Researcher: How does a binder cover exposed hydrophobic side chains while satisfying the charged and polar groups around them? That is the problem on this helical face of a bacterial anti-sigma factor antagonist.

The target is: MELNTNLENDVLIIEIIGHLDTVTAPVYEKKMLELMADNQLFAADCSQLDYVSSSGLRVLLMTLKTITNKGGKFILYGLQEPVLEVFKICRFDNLFSIVADKEAALQQIND

The starting minibinder is: DSFKEKIEVLIPKIQKLRKKVEEIAKKTGSPFYKQIVKELDQMLSALEKAKDSGDEDDEEVLEELEDLVDILEDVIEDDFDN

Predicted structure:
């Protein structure tokens, strides 16, 4: 799993690449804690996120909780169909803001 | 049957969690907890319908809902102690 970052107009773009599972969730969590200390607006590029386990769902929900409690925004975009189906089964599509692409995510953050 | 028994166990667990999360939502005003209360209400409604219908095609969904409830409890547990 790789996690790349790029700052665009006060929105931190986070590219999540590969698997988010029991092995990689701690790495994601440590990195996100560092990023959330200095940023409140996040857009996650999920277009290369191939797999999410229950451990992955947990750390994503922790991210949403932490950012929302600080008054920020955490928007997901580009979810692949297999991962999106997992989100729908677990009702995460009702909890997270999920949009099609980066432009939609940046627009929704400005709304 | 095992399907209905799982639902009967899960409903009280969700109701207990909903009560705790609703208290946190009122105390903090956070939209995160308000949205969780809405989802728990929808889960309760869906489980009541599944119990009455007996549709076994929902067994995998039931297991995923059990996992989601466990995840929610873990995520929110620290908030109860603060």
């Amino acid at each position: 799993m790789e996690l790349n970052t790029n700052l665009e107009n006060d929105v931190l773009i986070i590219e999540i690449i590969g698997h988010l599972d029991t092995v990689t969730a701690p790495v994601y969590e440590k990195k996100m804690l560092e990023l959330m200390a200095d940023n409140q607006l996040f857009a996650a590029d999920c277009s290369q996120l191939d797999y999410v386990s229950s451990s992955g769902l947990r750390v994503l929900l922790m991210t949403l909780k932490t950012i929302t409690n600080k008054g920020g925004k955490f928007i997901l975009y580009g979810l692949q169909e297999p991962v999106l189906e997992v989100f729908k089964i677990c009702r995460f599509d009702n909890l997270f803001s999920i949009v099609a692409d980066k432009e939609a995510a940046l627009q929704q953050i400005n709304d | 049957d095992s399907f209905k028994e799982k639902i009967e166990v899960l409903i009280p667990k969700i109701q207990k969690l909903r009560k705790k999360v609703e208290e946190i939502a009122k105390k903090t005003g956070s939209p995160f907890y308000k949205q969780i209360v809405k989802e728990l209400d929808q889960m309760l409604s869906a489980l009541e319908k599944a119990k009455d219908s007996g549709d076994e095609d929902d067994e995998e969904v039931l297991e995923e809902l059990e996992d989601l409830v466990d995840i929610l409890e873990d995520v929110i547990e620290d908030d109860f102690d603060n």

Modeller: Mainly through its second and third helices. Structures and outcomes here are all computed, not measured. Each trial is compared with the parent sequence, the best binder so far, and only improvements carry forward.

Researcher: The binder's Glu39 hydrogen-bonds to the target's Asn94 and rests against Leu95. Is glutamate 39 to lysine an upgrade?

Modeller: No, a predicted downgrade. Lysine reaches the backbone of the target's Arg91 but loses Asn94. Positive charge beside arginine may also hurt.

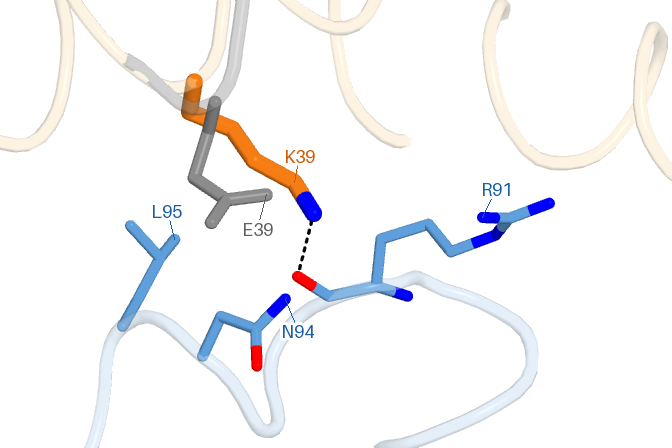
Glutamate 39 to lysine near target Arg91, Asn94 and Leu95, with the old side chain gray, the new orange and the target's residues blue. Here and below, any dashes link polar atoms that lie close in one sampled model; some don't hold up in repeat predictions, and the text doesn't count them.

Researcher: The binder's Ile36 lies against the target's Leu95. Does isoleucine 36 to valine compromise recognition?

Modeller: No, predicted recognition is essentially unaffected. Valine only grazes Leu95, so close packing there seems dispensable.

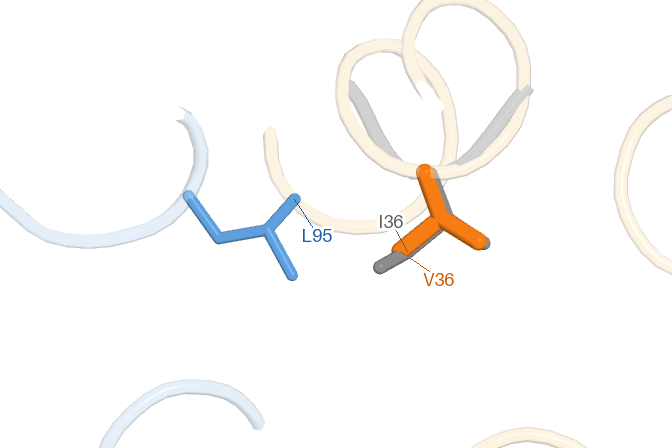
Isoleucine 36 to valine beside target Leu95.

Researcher: Back to the binder's Glu39, against target Asn94 and Leu95. Would glutamate 39 to serine make binding worse or better?

Modeller: Worse, in the prediction. Serine seems too short, and the binder's Gln42 takes over the Asn94 hydrogen bond without making up the loss. Both replacements give up this position's own bond, a plausible shared cause.

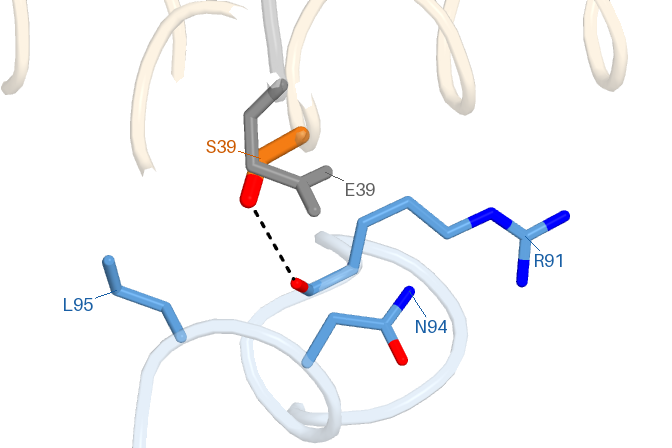
Glutamate 39 to serine near target Arg91, Asn94 and Leu95.

Researcher: The binder's Phe32 sits against the target's Leu61, Leu64, Lys65 and Thr68. What would you expect from phenylalanine 32 to asparagine, together with glutamate 39 to methionine at the Asn94 contact?

Modeller: Expect much weaker binding, with no reliable placement of the binder. Losing either the ring or the hydrogen bond could contribute.

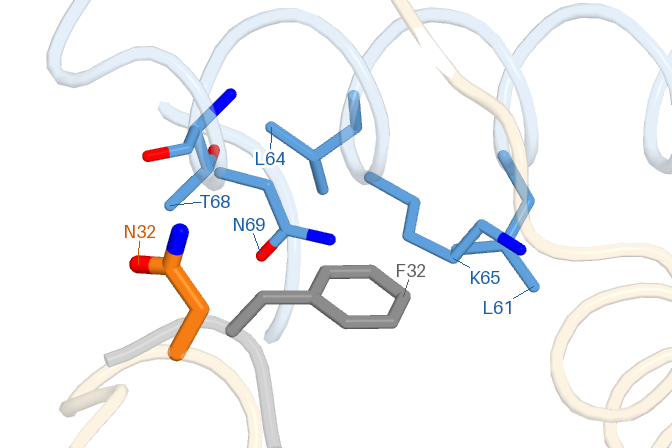
Phenylalanine 32 to asparagine, overlaid on the parent's pose, near target Leu61, Leu64, Lys65 and Thr68.

Researcher: The binder's Val75 touches the target's Leu61, Met62 and Lys65, its backbone hydrogen-bonding to that lysine. Is valine 75 to glutamine affinity-enhancing or affinity-reducing?

Modeller: Expected to be sharply reducing, leaving the binding arrangement uncertain. A long polar side chain probably suits this oily patch poorly.

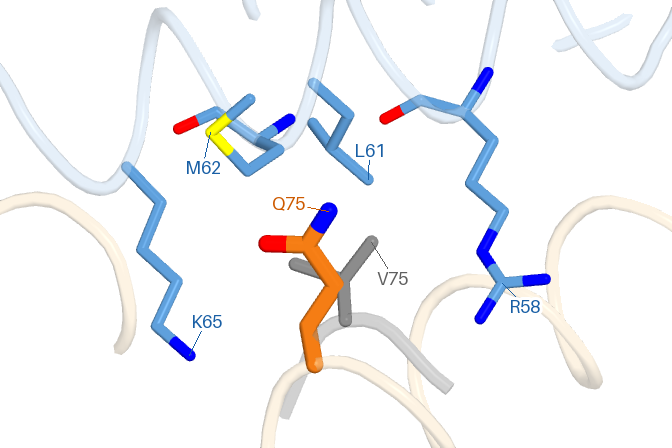
Valine 75 to glutamine near target Leu61, Met62 and Lys65.

Researcher: The binder's Ile71 nestles against the target's Ser54, Leu57 and Arg58. Is isoleucine 71 to asparagine an improvement?

Modeller: No, a large predicted regression. Asparagine hydrogen-bonds to Ser54's backbone but leaves Leu57. The bond apparently cannot replace hydrophobic packing.

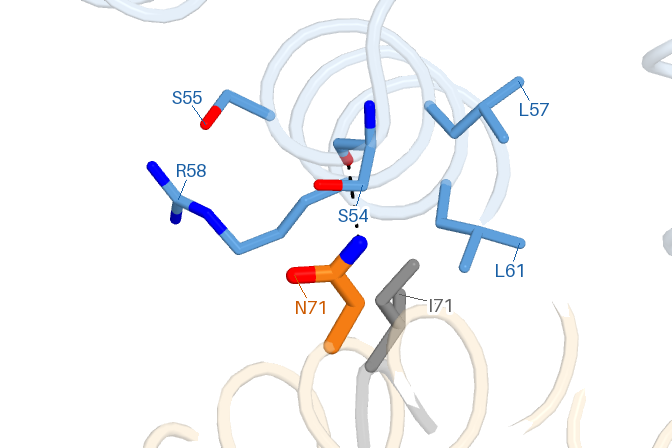
Isoleucine 71 to asparagine near target Ser54, Leu57 and Arg58.

Researcher: Is valine 75 to aspartate, against target Leu61, Met62 and Lys65, an upgrade?

Modeller: No, a downgrade in predicted binding. Aspartate forms a salt bridge with Lys65 but loses Leu61. That pairing may explain why it suffers less than glutamine.

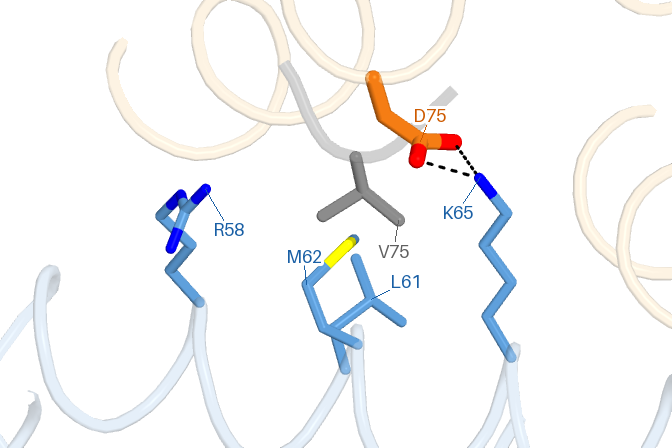
Valine 75 to aspartate near target Leu61, Met62 and Lys65.

Researcher: The binder's Phe32 covers target Leu61 and Leu64, and its Asp79 pairs with target Lys65. Does phenylalanine 32 to tryptophan, with aspartate 79 to glutamate, compromise recognition?

Modeller: Yes, predicted recognition suffers. Tryptophan keeps the ring's partners and glutamate keeps the salt bridge. However, the binder's Tyr33 loses target Asn69, and its Gln35 slips off target Leu95.

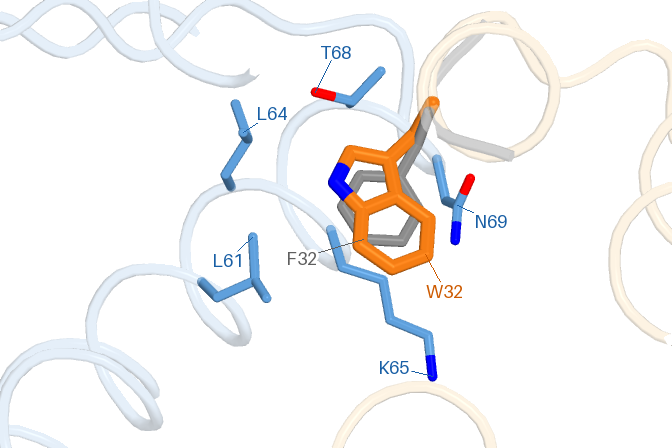
Phenylalanine 32 to tryptophan near target Leu61, Leu64, Lys65 and Thr68.

Researcher: Suppose phenylalanine 32 to tryptophan comes instead with alanine 46 to glutamate, where alanine just brushes the target's Arg91. Worse or better?

Modeller: Worse, as modelled, despite a new salt bridge to Arg91. The same Tyr33 and Gln35 contacts vanish. The bulkier ring may nudge the binder's second helix, though neither trial isolates it.

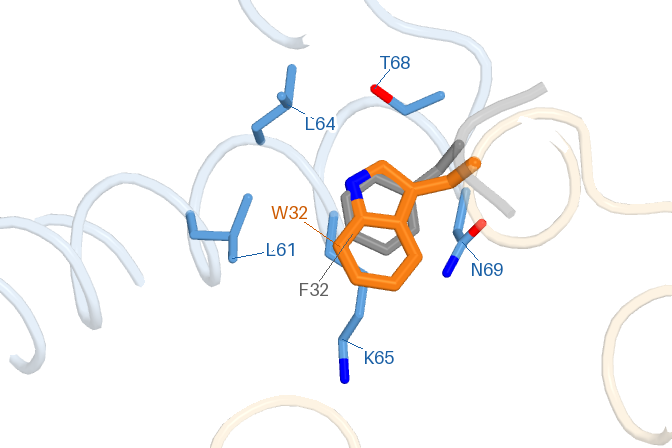
Phenylalanine 32 to tryptophan beside target Leu61, Leu64, Lys65 and Thr68.

Researcher: The binder's Ser30 hydrogen-bonds to target Asn69, and its Val75 covers target Leu61 and Met62. What about serine 30 to glutamate with valine 75 to glycine?

Modeller: Expect far weaker binding, with no dependable pose. Glycine removes the packing side chain and tends to loosen helices, but either change could be responsible.

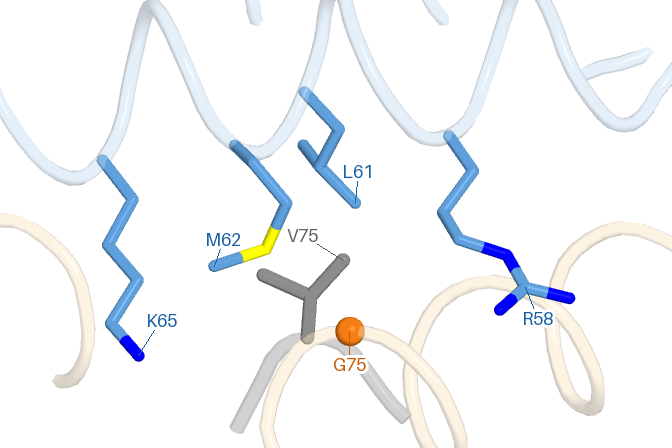
Valine 75 to glycine near target Leu61, Met62 and Lys65.

Researcher: The binder's Tyr33 bonds to target Asn69, and its Ile71 touches target Ser54, Leu57 and Arg58. Is tyrosine 33 to tryptophan with isoleucine 71 to valine enhancing or reducing?

Modeller: Expected to reduce affinity. Tryptophan trades its bond for packing on target Lys65, while valine keeps only Arg58. Valine may be too short, though the effects cannot be separated.

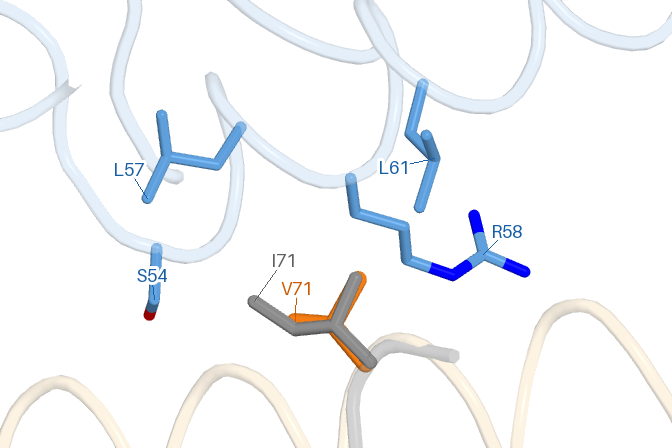
Isoleucine 71 to valine near target Ser54, Leu57 and Arg58.

Researcher: The binder's Asp74 forms a salt bridge with the target's Arg58. Is aspartate 74 to glutamate an improvement?

Modeller: No, predicted binding is about the same. The bridge survives, suggesting that either length of acid serves.

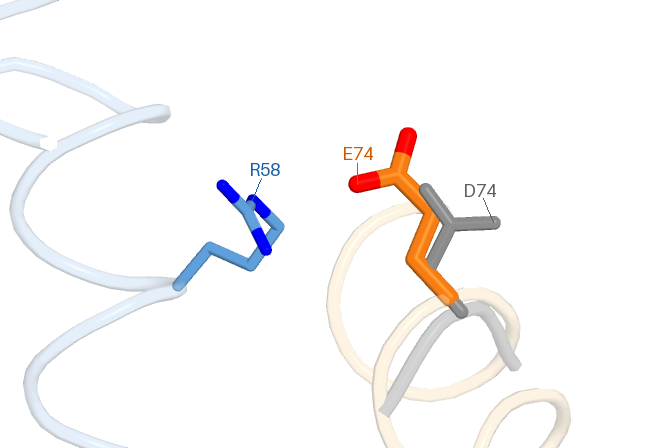
Aspartate 74 to glutamate beside target Arg58.

Researcher: Is phenylalanine 32 to tyrosine, against target Leu61, Leu64, Lys65 and Thr68, an upgrade?

Modeller: No, a steep predicted downgrade, with no trustworthy docking. The added hydroxyl may be crowded or lack a partner among the leucines.

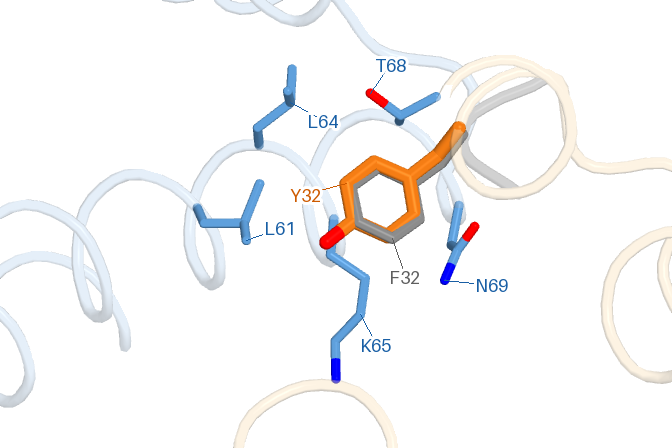
Phenylalanine 32 to tyrosine near target Leu61, Leu64, Lys65 and Thr68.

Researcher: The binder's Leu65 skims target Ile89, and its Ile71 meets target Ser54, Leu57 and Arg58. Does leucine 65 to glycine with isoleucine 71 to glutamine compromise recognition?

Modeller: Yes, in the prediction. Glycine makes no lasting contact. Glutamine reaches target Phe92 and Ser54's backbone but leaves Leu57, as every replacement here does. The binder's Leu68 also loses target Cys90 and Phe92. Either change may contribute.

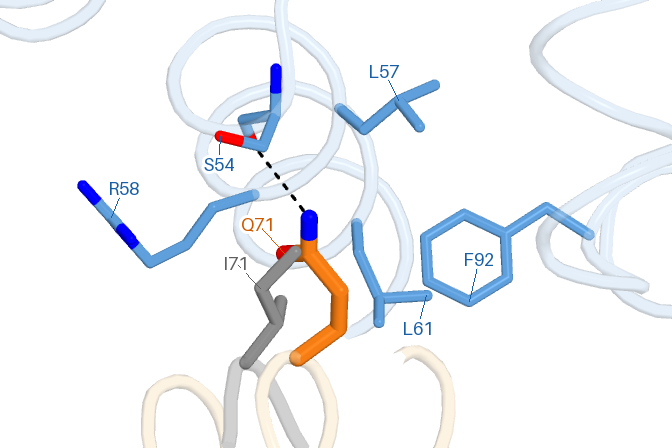
Isoleucine 71 to glutamine near target Ser54, Leu57, Arg58 and Phe92.

Researcher: Would isoleucine 36 to leucine, against target Leu95, make binding worse or better?

Modeller: Neither, as computed, so the starting sequence remains the parent. Like valine, leucine scarcely reaches Leu95, again suggesting a tolerant position.

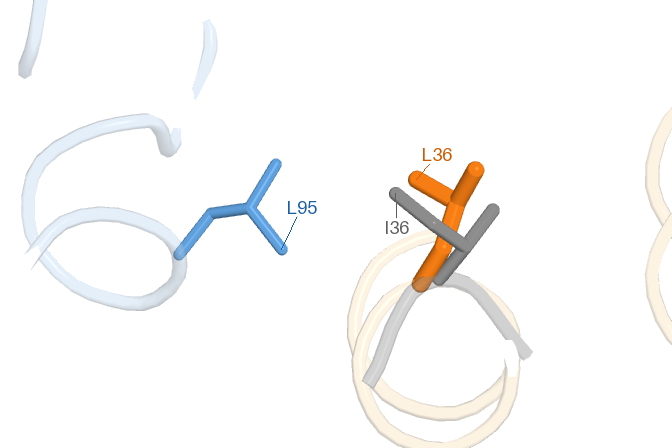
Isoleucine 36 to leucine beside target Leu95.

Researcher: The binder's Met43 leans on the target's Arg91. What would you expect from methionine 43 to histidine?

Modeller: Expect stronger binding, probably, so this becomes the parent sequence. Histidine touches target Cys90 and Arg91 and hydrogen-bonds to Cys90's backbone. Adding a polar anchor while keeping the packing plausibly outweighs the binder's lost bonds to target Asn69.

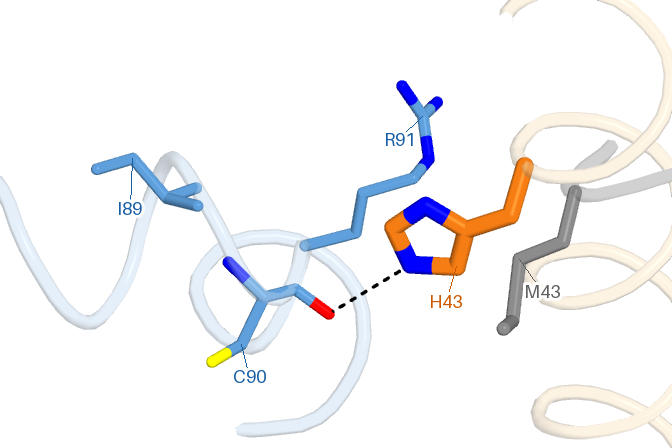
Methionine 43 to histidine near target Ile89, Cys90 and Arg91.

Researcher: In this parent, the binder's Glu64 rests on target Ile89, and its Leu72 grazes target Leu61. Is glutamate 64 to tyrosine with leucine 72 to isoleucine enhancing or reducing?

Modeller: Expected to enhance affinity, so both carry forward. Tyrosine covers target Val86 as well as Ile89, while isoleucine remains marginal. A ring probably suits that nonpolar surface better than an acid, though tyrosine's share is not isolated.

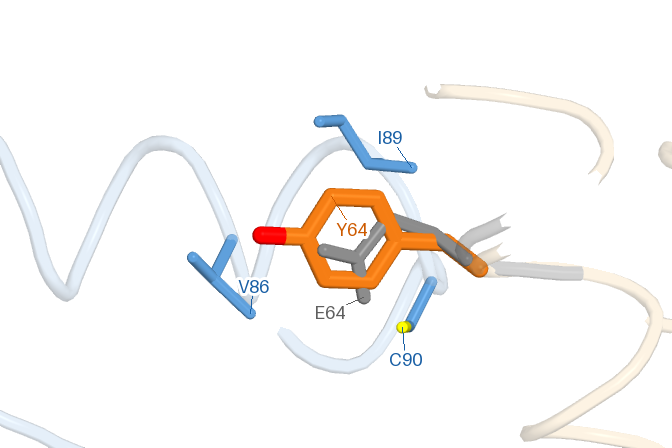
Glutamate 64 to tyrosine near target Val86, Ile89 and Cys90.

Researcher: Which design is best overall?

Modeller: The one carrying His43, Tyr64 and Ile72. It has a confidently modelled interface and is predicted to bind far better than the start.

Its sequence is: DSFKEKIEVLIPKIQKLRKKVEEIAKKTGSPFYKQIVKELDQHLSALEKAKDSGDEDDEEVLEYLEDLVDIIEDVIEDDFDN

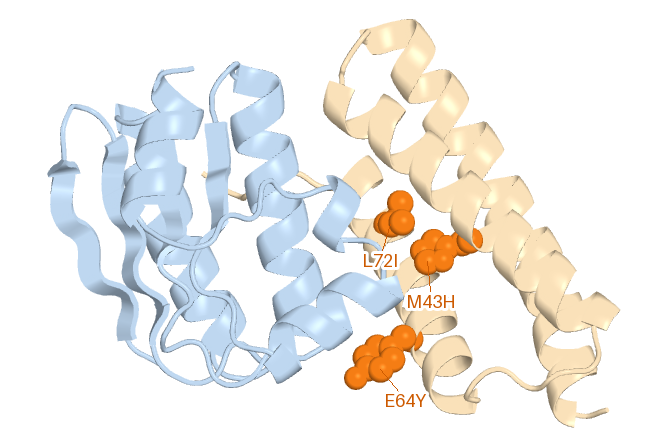
The final complex, with the target pale blue, the binder pale orange and the side chains that differ from the start as orange spheres.

Researcher: So what does this target want from a binder?

Modeller: The predictions favor a closely fitted hydrophobic center: the binder's Phe32 against target Leu61 and Leu64, its Ile71 against Leu57, and its Val75 against Leu61 and Met62. Binder Leu68 covers target Cys90 and Phe92, though it is never varied. Tyrosine at binder position 64 probably extends that cover to target Val86 and Ile89.

Around the rim, they favor binder Glu39 for target Asn94 and Arg91, binder His43 for the target's Cys90 backbone, and either acid at binder position 74 for target Arg58. Position 36 accepts isoleucine, valine or leucine.

They argue against polar side chains at binder positions 32, 71 and 75, even those offering a hydrogen bond or salt bridge, and against lysine or serine at 39. Less firmly, they discourage a bulkier ring at 32 and smaller residues at 71 and 75.